# Designing a minibinder for a viral Rpb5 domain protein

The target is an RNA polymerase subunit H/Rpb5 C-terminal domain-containing protein from a viral metagenome.

Target sequence: MPTTDEILRLMLSQRGIKTETQEVVESDFPAIVTKIDSVIVFTSNRTRIHEKDVATVVDLTKQYGGTLGILVVPIPASEKVLQTVSAYSDVLQIFHVGQLTCDITKHRMVPAHRILKEDEVKKFLETFGINMDTITKSMIADHIALEADKPMLPQIAMKHKEYMPMPFIGTQDPVARWIGAKPGDVVEIIRKSEAAGATPYYRFCVASV

Starting binder sequence: SKERKKLLKEIFDLFKEIMKKYGEDVDEFEKAYEQVNVDDDSDLEKFFLMLTNLADKFDEEDDRIDEMADLMLEAYNQ

Predicted complex (target, then binder):
């Protein structure tokens, strides 16, 4: 049975992170802190994570010289904590141990997912006539509506359709999470079918819970 | 499992006392507990997520909430 650390390192290796060496970082945060290439991994000693811990981990990630923080917790985080993490989805991911038990991309029903590189995104947007500023404005509008002291409402989705010409994939989607998709990324998904062969389709990554 | 059921009962009793401390109505929580199938991991996870979300309403430094979280972790390991 692979350990959580073995699975996490496999995931990072698939992202192109150099996992051959690691550095244990001394920290006052109640976690085992490890720097792997440009990634700071916080393996929490505490069973429950609080909302204020999220901002602390983001700050420590920068302090320890990382470009990405990964917070590993023993049990699922609350929705409130996940919402706070979503605000930092460009620099922080969260996993609980149950999500790091196997390589989910090896399941035969999971199609290949790939984050498009910057030049590929520009070509994709030009080919389909998509304005990135429109996509960014749609994301901001969704954030503003969510902060209106109400649960997510269907009317946000309706305005979203007017401004977004392609479907979304959330940062908490199991595969998006595994490959490290960040808000603003375009994810290429290649599904194989007997009738059509390998056909690509695309989703825009947004912060999610 | 028999150990999970014992742990779930302990979690339920502890959290009910926490809810009373903060003046929360326990009726909906009791109904949710009665419907949990401890041998269904999805059902157990949904119940524990409900507890985690409810606990966000309370004092973050309350030791009894941390005790509950530790019991939940132990139940996951059964």

Every structure and outcome here reflects how a prediction model sees the interface, and none comes from an experiment.

## The binder's third helix and its surroundings

What happens if the binder changes glutamate 24 to glutamine, aspartate 56 to glutamate and glutamate 61 to aspartate? Predicted affinity is lower, so the starting design remains the parent sequence, the best so far on which each step builds. These are mild replacements in two loops and the third helix, and neither design docks reliably enough to explain the difference.

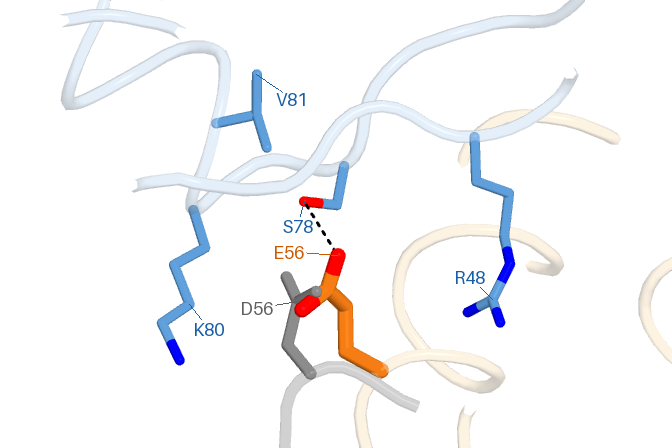
Aspartate 56 to glutamate near target Arg48, Ser78 and Lys80, with the old side chain gray, the new one orange and target residues blue. Dashes in these pictures mark polar contacts in a single prediction; the text goes by what most predictions agree on, which may be fewer bonds.

How about glutamate 45 to serine, glutamate 60 to serine and methionine 72 to isoleucine? This step is expected to hurt. It removes acids from the third helix and the following loop and puts a branched side chain in the fourth helix, but the binder still finds no definite site.

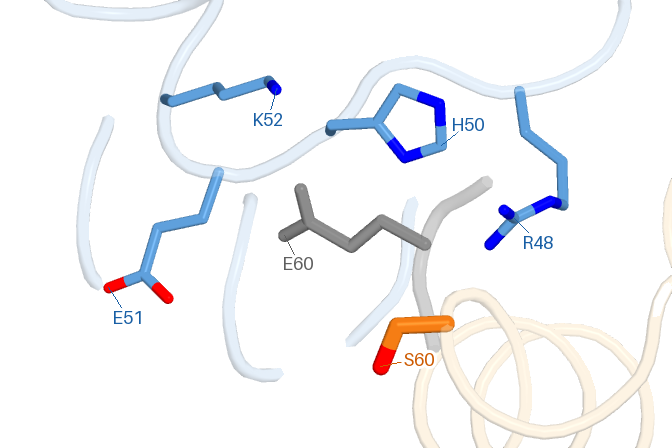
Glutamate 60 to serine, with target Arg48, His50, Glu51 and Lys52.

Suppose we take glutamate 60 to arginine, glutamate 61 to proline and aspartate 70 to tyrosine? Predicted affinity is again lower. The loop gains a positive charge and a rigid residue, and the fourth helix an aromatic ring. With placement still uncertain, no contact accounts for the result.

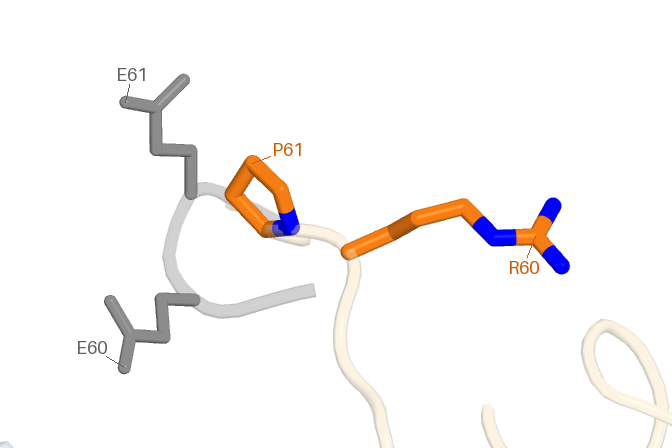
Glutamate 60 to arginine and glutamate 61 to proline, with the old binder laid onto the new pose and no target residue close enough to draw.

What of phenylalanine 48 to histidine and leucine 49 to valine, both in the third helix? The pair is expected to help and enters the parent sequence. The binder now has a well-defined position: its Val49 rests against target Pro76, and its His48 grazes target Ile75. Smaller side chains may let the helix settle against this nonpolar patch, though neither replacement can be credited alone.

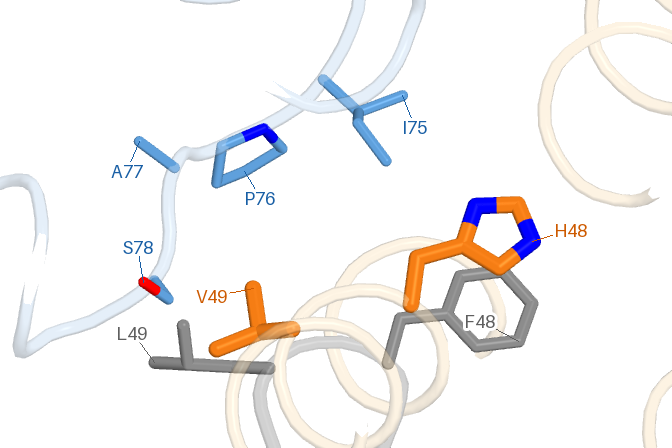
Phenylalanine 48 to histidine and leucine 49 to valine, beside target Ile75, Pro76 and Ser78.

What does serine 42 to tyrosine do, earlier in the same helix? Predicted affinity is far lower. Binder Ser42 has no lasting contact with the target, yet a bulky ring here leaves the docking uncertain. The contacts do not tell us why, and serine stays.

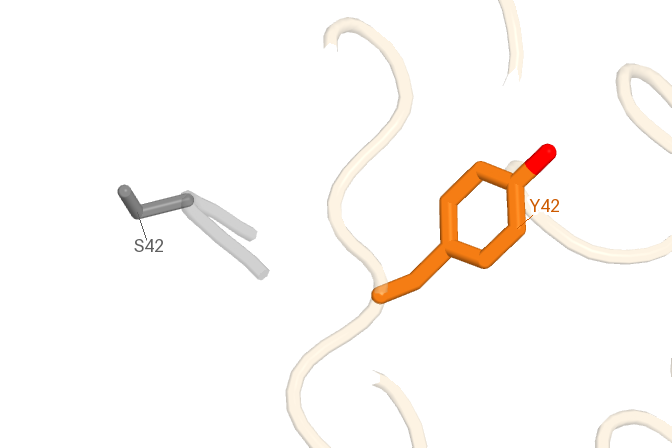
Serine 42 to tyrosine, laid onto the parent's pose, with no target residue close enough to draw.

## The nonpolar patch and positions beyond it

Does it matter if we change leucine 73 to isoleucine in the binder's fourth helix? It is expected to hurt badly. Leu73 lies against target Pro74, whereas the variant has no dependable placement. Isoleucine is the same size but branches nearer the backbone, so shape or helix stability may be what counts.

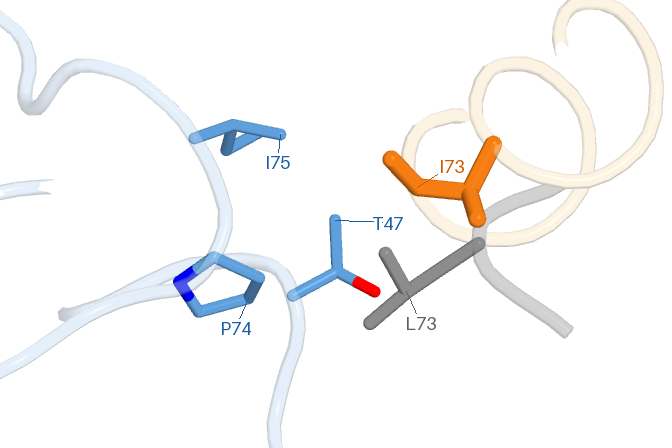
Leucine 73 to isoleucine, with target Thr47, Pro74 and Ile75.

What follows from phenylalanine 29 to tyrosine, lysine 46 to glutamate and glutamate 74 to alanine, in the second, third and fourth helices? Predicted affinity is higher, and all three join the parent sequence. None touches the target consistently, before or after, so the effect is probably indirect and belongs to the group.

Elsewhere, binder Glu60 gains hydrogen bonds from its backbone to target Arg48 and from its side chain to the backbone of target Glu51, while approaching that residue's like charge. Binder Thr52 leaves target Ser78, and binder Asp62 loses its salt bridge to target Arg48 and its packing against target His50.

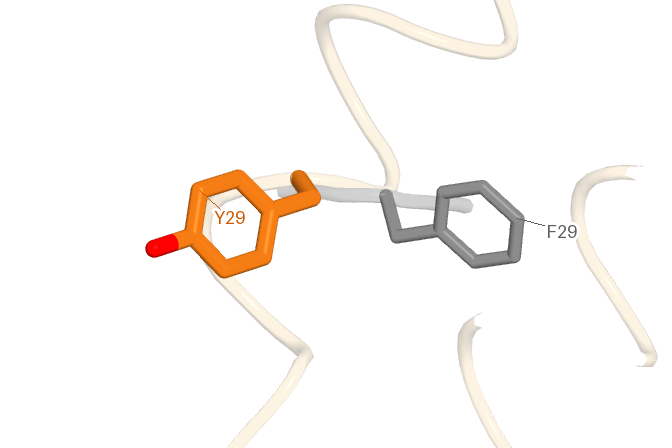
Phenylalanine 29 to tyrosine, with no target residue near enough to show.

## The binder's acidic loop and flanking helices

What if we shorten that loop residue, glutamate 60 to aspartate? This is expected to hurt, so glutamate stays. Asp60 keeps both hydrogen bonds and adds a salt bridge to target Arg48 and contact with target His50.

The third helix, however, rearranges its contacts. Binder His48 settles on target Ile75 and Pro76 as binder Glu45 and Val49 leave that proline, and binder Asp56 takes over from Asn53 in bonding to the backbone of target Glu79. The shift may cost more than the new salt bridge gives.

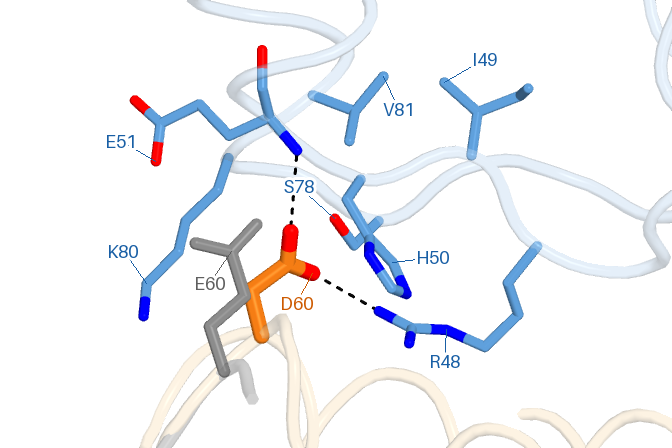
Glutamate 60 to aspartate among target Arg48, His50, Glu51 and Lys80.

How do aspartate 56 to glutamate, glutamate 60 to glutamine and alanine 69 to isoleucine fare together? Predicted affinity is far lower. In the parent sequence, Asp56 pairs with target Arg48, Glu60 bonds to target Arg48 and Glu51, and Ala69 sits against target Thr47. The variant cannot be placed with confidence. Crowding at 69 or lost charge at 60 could be responsible, but this step cannot separate them.

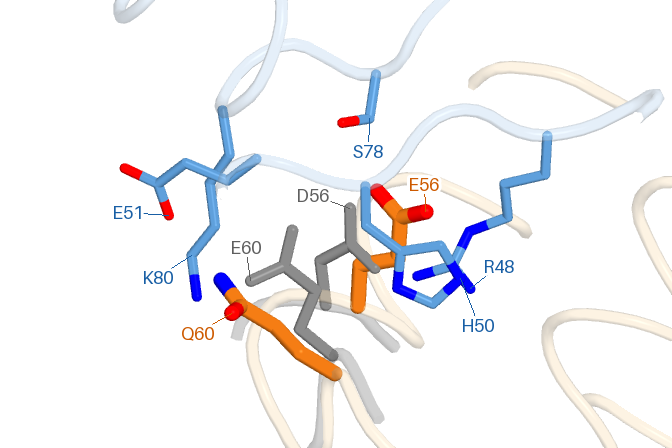
Glutamate 60 to glutamine and aspartate 56 to glutamate, laid onto the parent's pose near target Arg48, Glu51 and Lys80.

And glutamate 45 to aspartate with aspartate 62 to glycine? These are expected to hurt greatly. Binder Glu45 leans on target Pro76 and binder Asp62 only brushes target Arg48, but after the replacements no clear binding mode remains. Shorter reach at 45 and a floppier loop are both plausible causes.

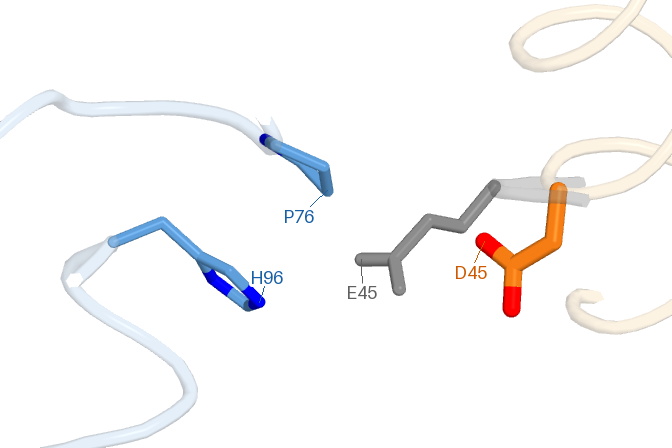
Glutamate 45 to aspartate, with target Pro76 and His96.

## Around target Thr47 and Arg48

What does a single added hydroxyl do, in alanine 69 to serine? Predicted affinity is lower, and alanine stays. Binder Ser69 still meets target Thr47 and also reaches target Arg48. A polar group may be costly to bury here, since it gains no hydrogen bond to the target.

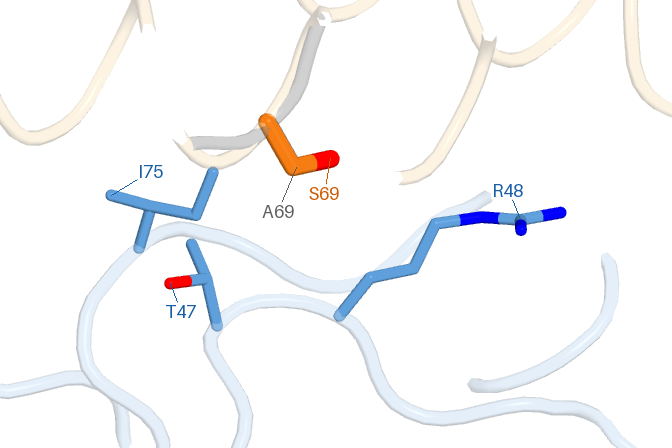
Alanine 69 to serine beside target Thr47, Arg48 and Ile75.

Back in the third helix, what about aspartate 56 to glutamine? Predicted affinity is much lower. Binder Asp56 makes a salt bridge with target Arg48 and hydrogen bonds to target Ser78 and, through its own backbone, target Lys80. With the neutral amide the docking becomes unreliable, suggesting that the charge matters.

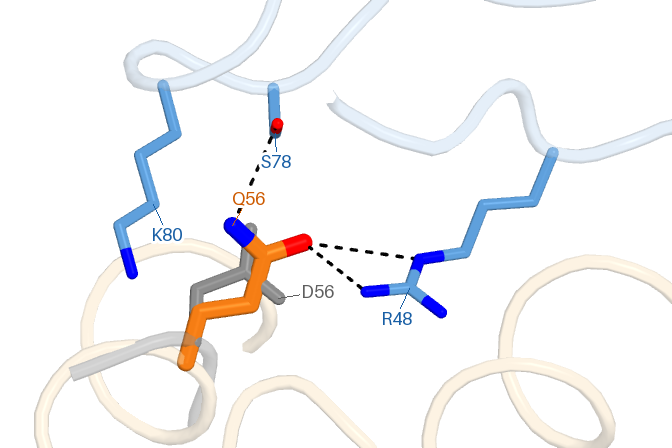
Aspartate 56 to glutamine, with target Arg48, Ser78 and Lys80.

And aspartate 56 to glutamate, on its own? It is expected to help, and it becomes part of the parent sequence. Glu56 keeps the same bonds to target Arg48, Ser78 and Lys80, while binder Glu60 loses its bond to the backbone of target Glu51. These contacts do not explain the gain, though glutamate's longer reach or greater liking for helices might. The same replacement appears in two earlier losing combinations, so a group's result need not hold for each member.

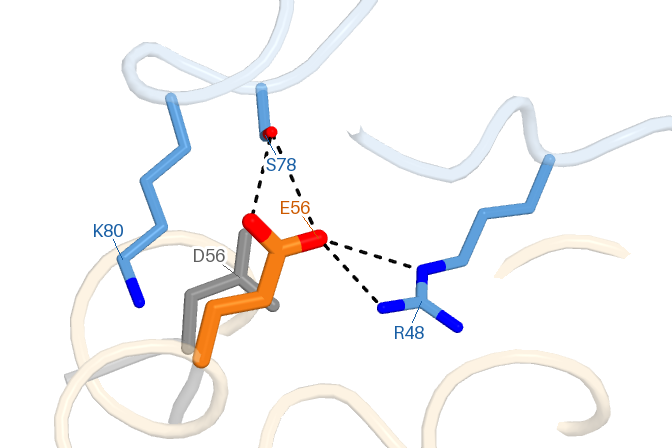
Aspartate 56 to glutamate, with target Arg48, Ser78 and Lys80.

What comes of alanine 69 to glutamate? It is expected to hurt severely. Binder Ala69 now nestles against target Thr47 and Arg48, and the glutamate variant has no settled position. An acid near arginine sounds attractive, but this result, like the one for serine, suggests a snug spot suited to a small nonpolar group.

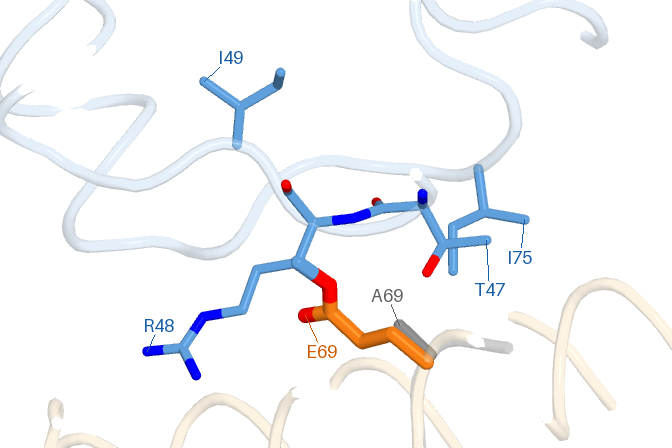
Alanine 69 to glutamate near target Thr47, Arg48 and Ile75.

What if we combine glutamate 56 to lysine, isoleucine 65 to valine and aspartate 70 to glutamate? Predicted affinity is far lower. In the parent sequence, Glu56 pairs with target Arg48, Ile65 presses against that arginine, and Asp70 hydrogen bonds to target Thr47. The variant docks without confidence. Lysine would plausibly repel target Arg48 and Lys80, although the other replacements may contribute.

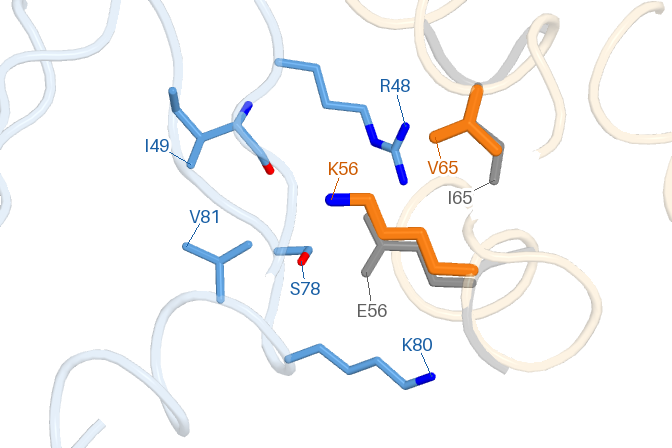
Glutamate 56 to lysine and isoleucine 65 to valine, laid onto the parent's pose near target Arg48, Ser78 and Lys80.

How does the binder take aspartate 62 to glutamate, aspartate 66 to glutamate and aspartate 70 to isoleucine? The step is expected to hurt a great deal. Binder Asp62 lightly touches target Arg48 and binder Asp66 forms a salt bridge with it, but the variant's placement is unresolved. Longer acids may fit poorly, and an isoleucine side chain cannot hydrogen bond to target Thr47.

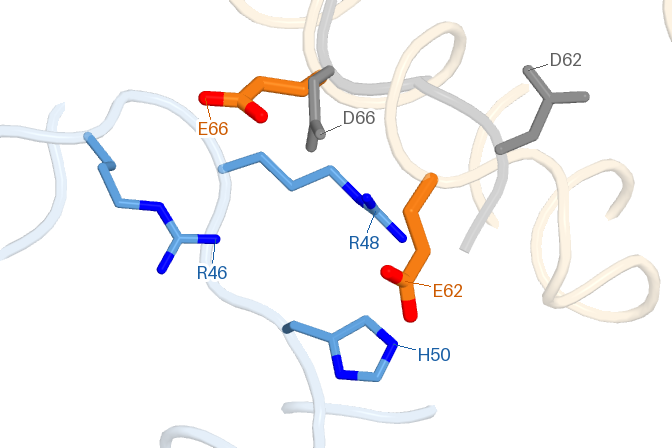
Aspartate 62 to glutamate and aspartate 66 to glutamate, laid onto the parent's pose near target Arg46, Arg48 and His50.

## The near end of the third helix

What about aspartate 43 to glutamine? Predicted affinity is about the same, and the parent sequence is kept. Neither side chain holds a contact with the target, which may be why losing this charge matters little.

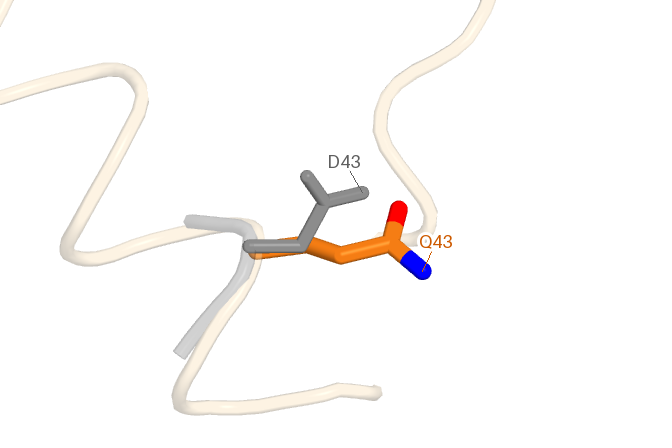
Aspartate 43 to glutamine, with no target residue near enough to show.

## The whole interface

The best design carries Tyr29, Glu46, His48, Val49, Glu56 and Ala74. Its predicted affinity is far higher than the starting design's, and its interface is modelled with confidence.

Final binder sequence: SKERKKLLKEIFDLFKEIMKKYGEDVDEYEKAYEQVNVDDDSDLEEFHVMLTNLAEKFDEEDDRIDEMADLMLAAYNQ

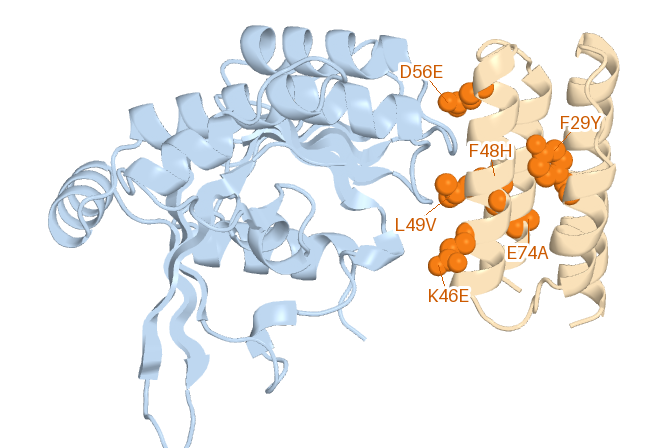
The final complex, with the target pale blue, the binder pale orange and side chains that differ from the start as orange spheres.

So what does this target want? The predictions favor a binder that surrounds target Arg48, with salt bridges from Glu56 and Asp66, packing from Ile65 and Ala69, and a backbone hydrogen bond from Glu60. Glutamate is preferred to aspartate at both 56 and 60, and both residues also engage target Lys80. Further hydrogen bonds join binder Asn53, Glu56 and Asp70 to the target's Glu79 backbone, Ser78 and Thr47, respectively.

Alongside these, binder Met72, Leu73 and Tyr76 cover target Ile75, with Leu73 also meeting target Thr47 and Pro74, while binder Glu45 rests on target Pro76. The predictions favor keeping leucine at 73 and the smaller histidine and valine pair at 48 and 49. They disfavor a neutral or positive residue at 56, larger or more polar residues than alanine at 69, isoleucine at 73 and tyrosine at 42.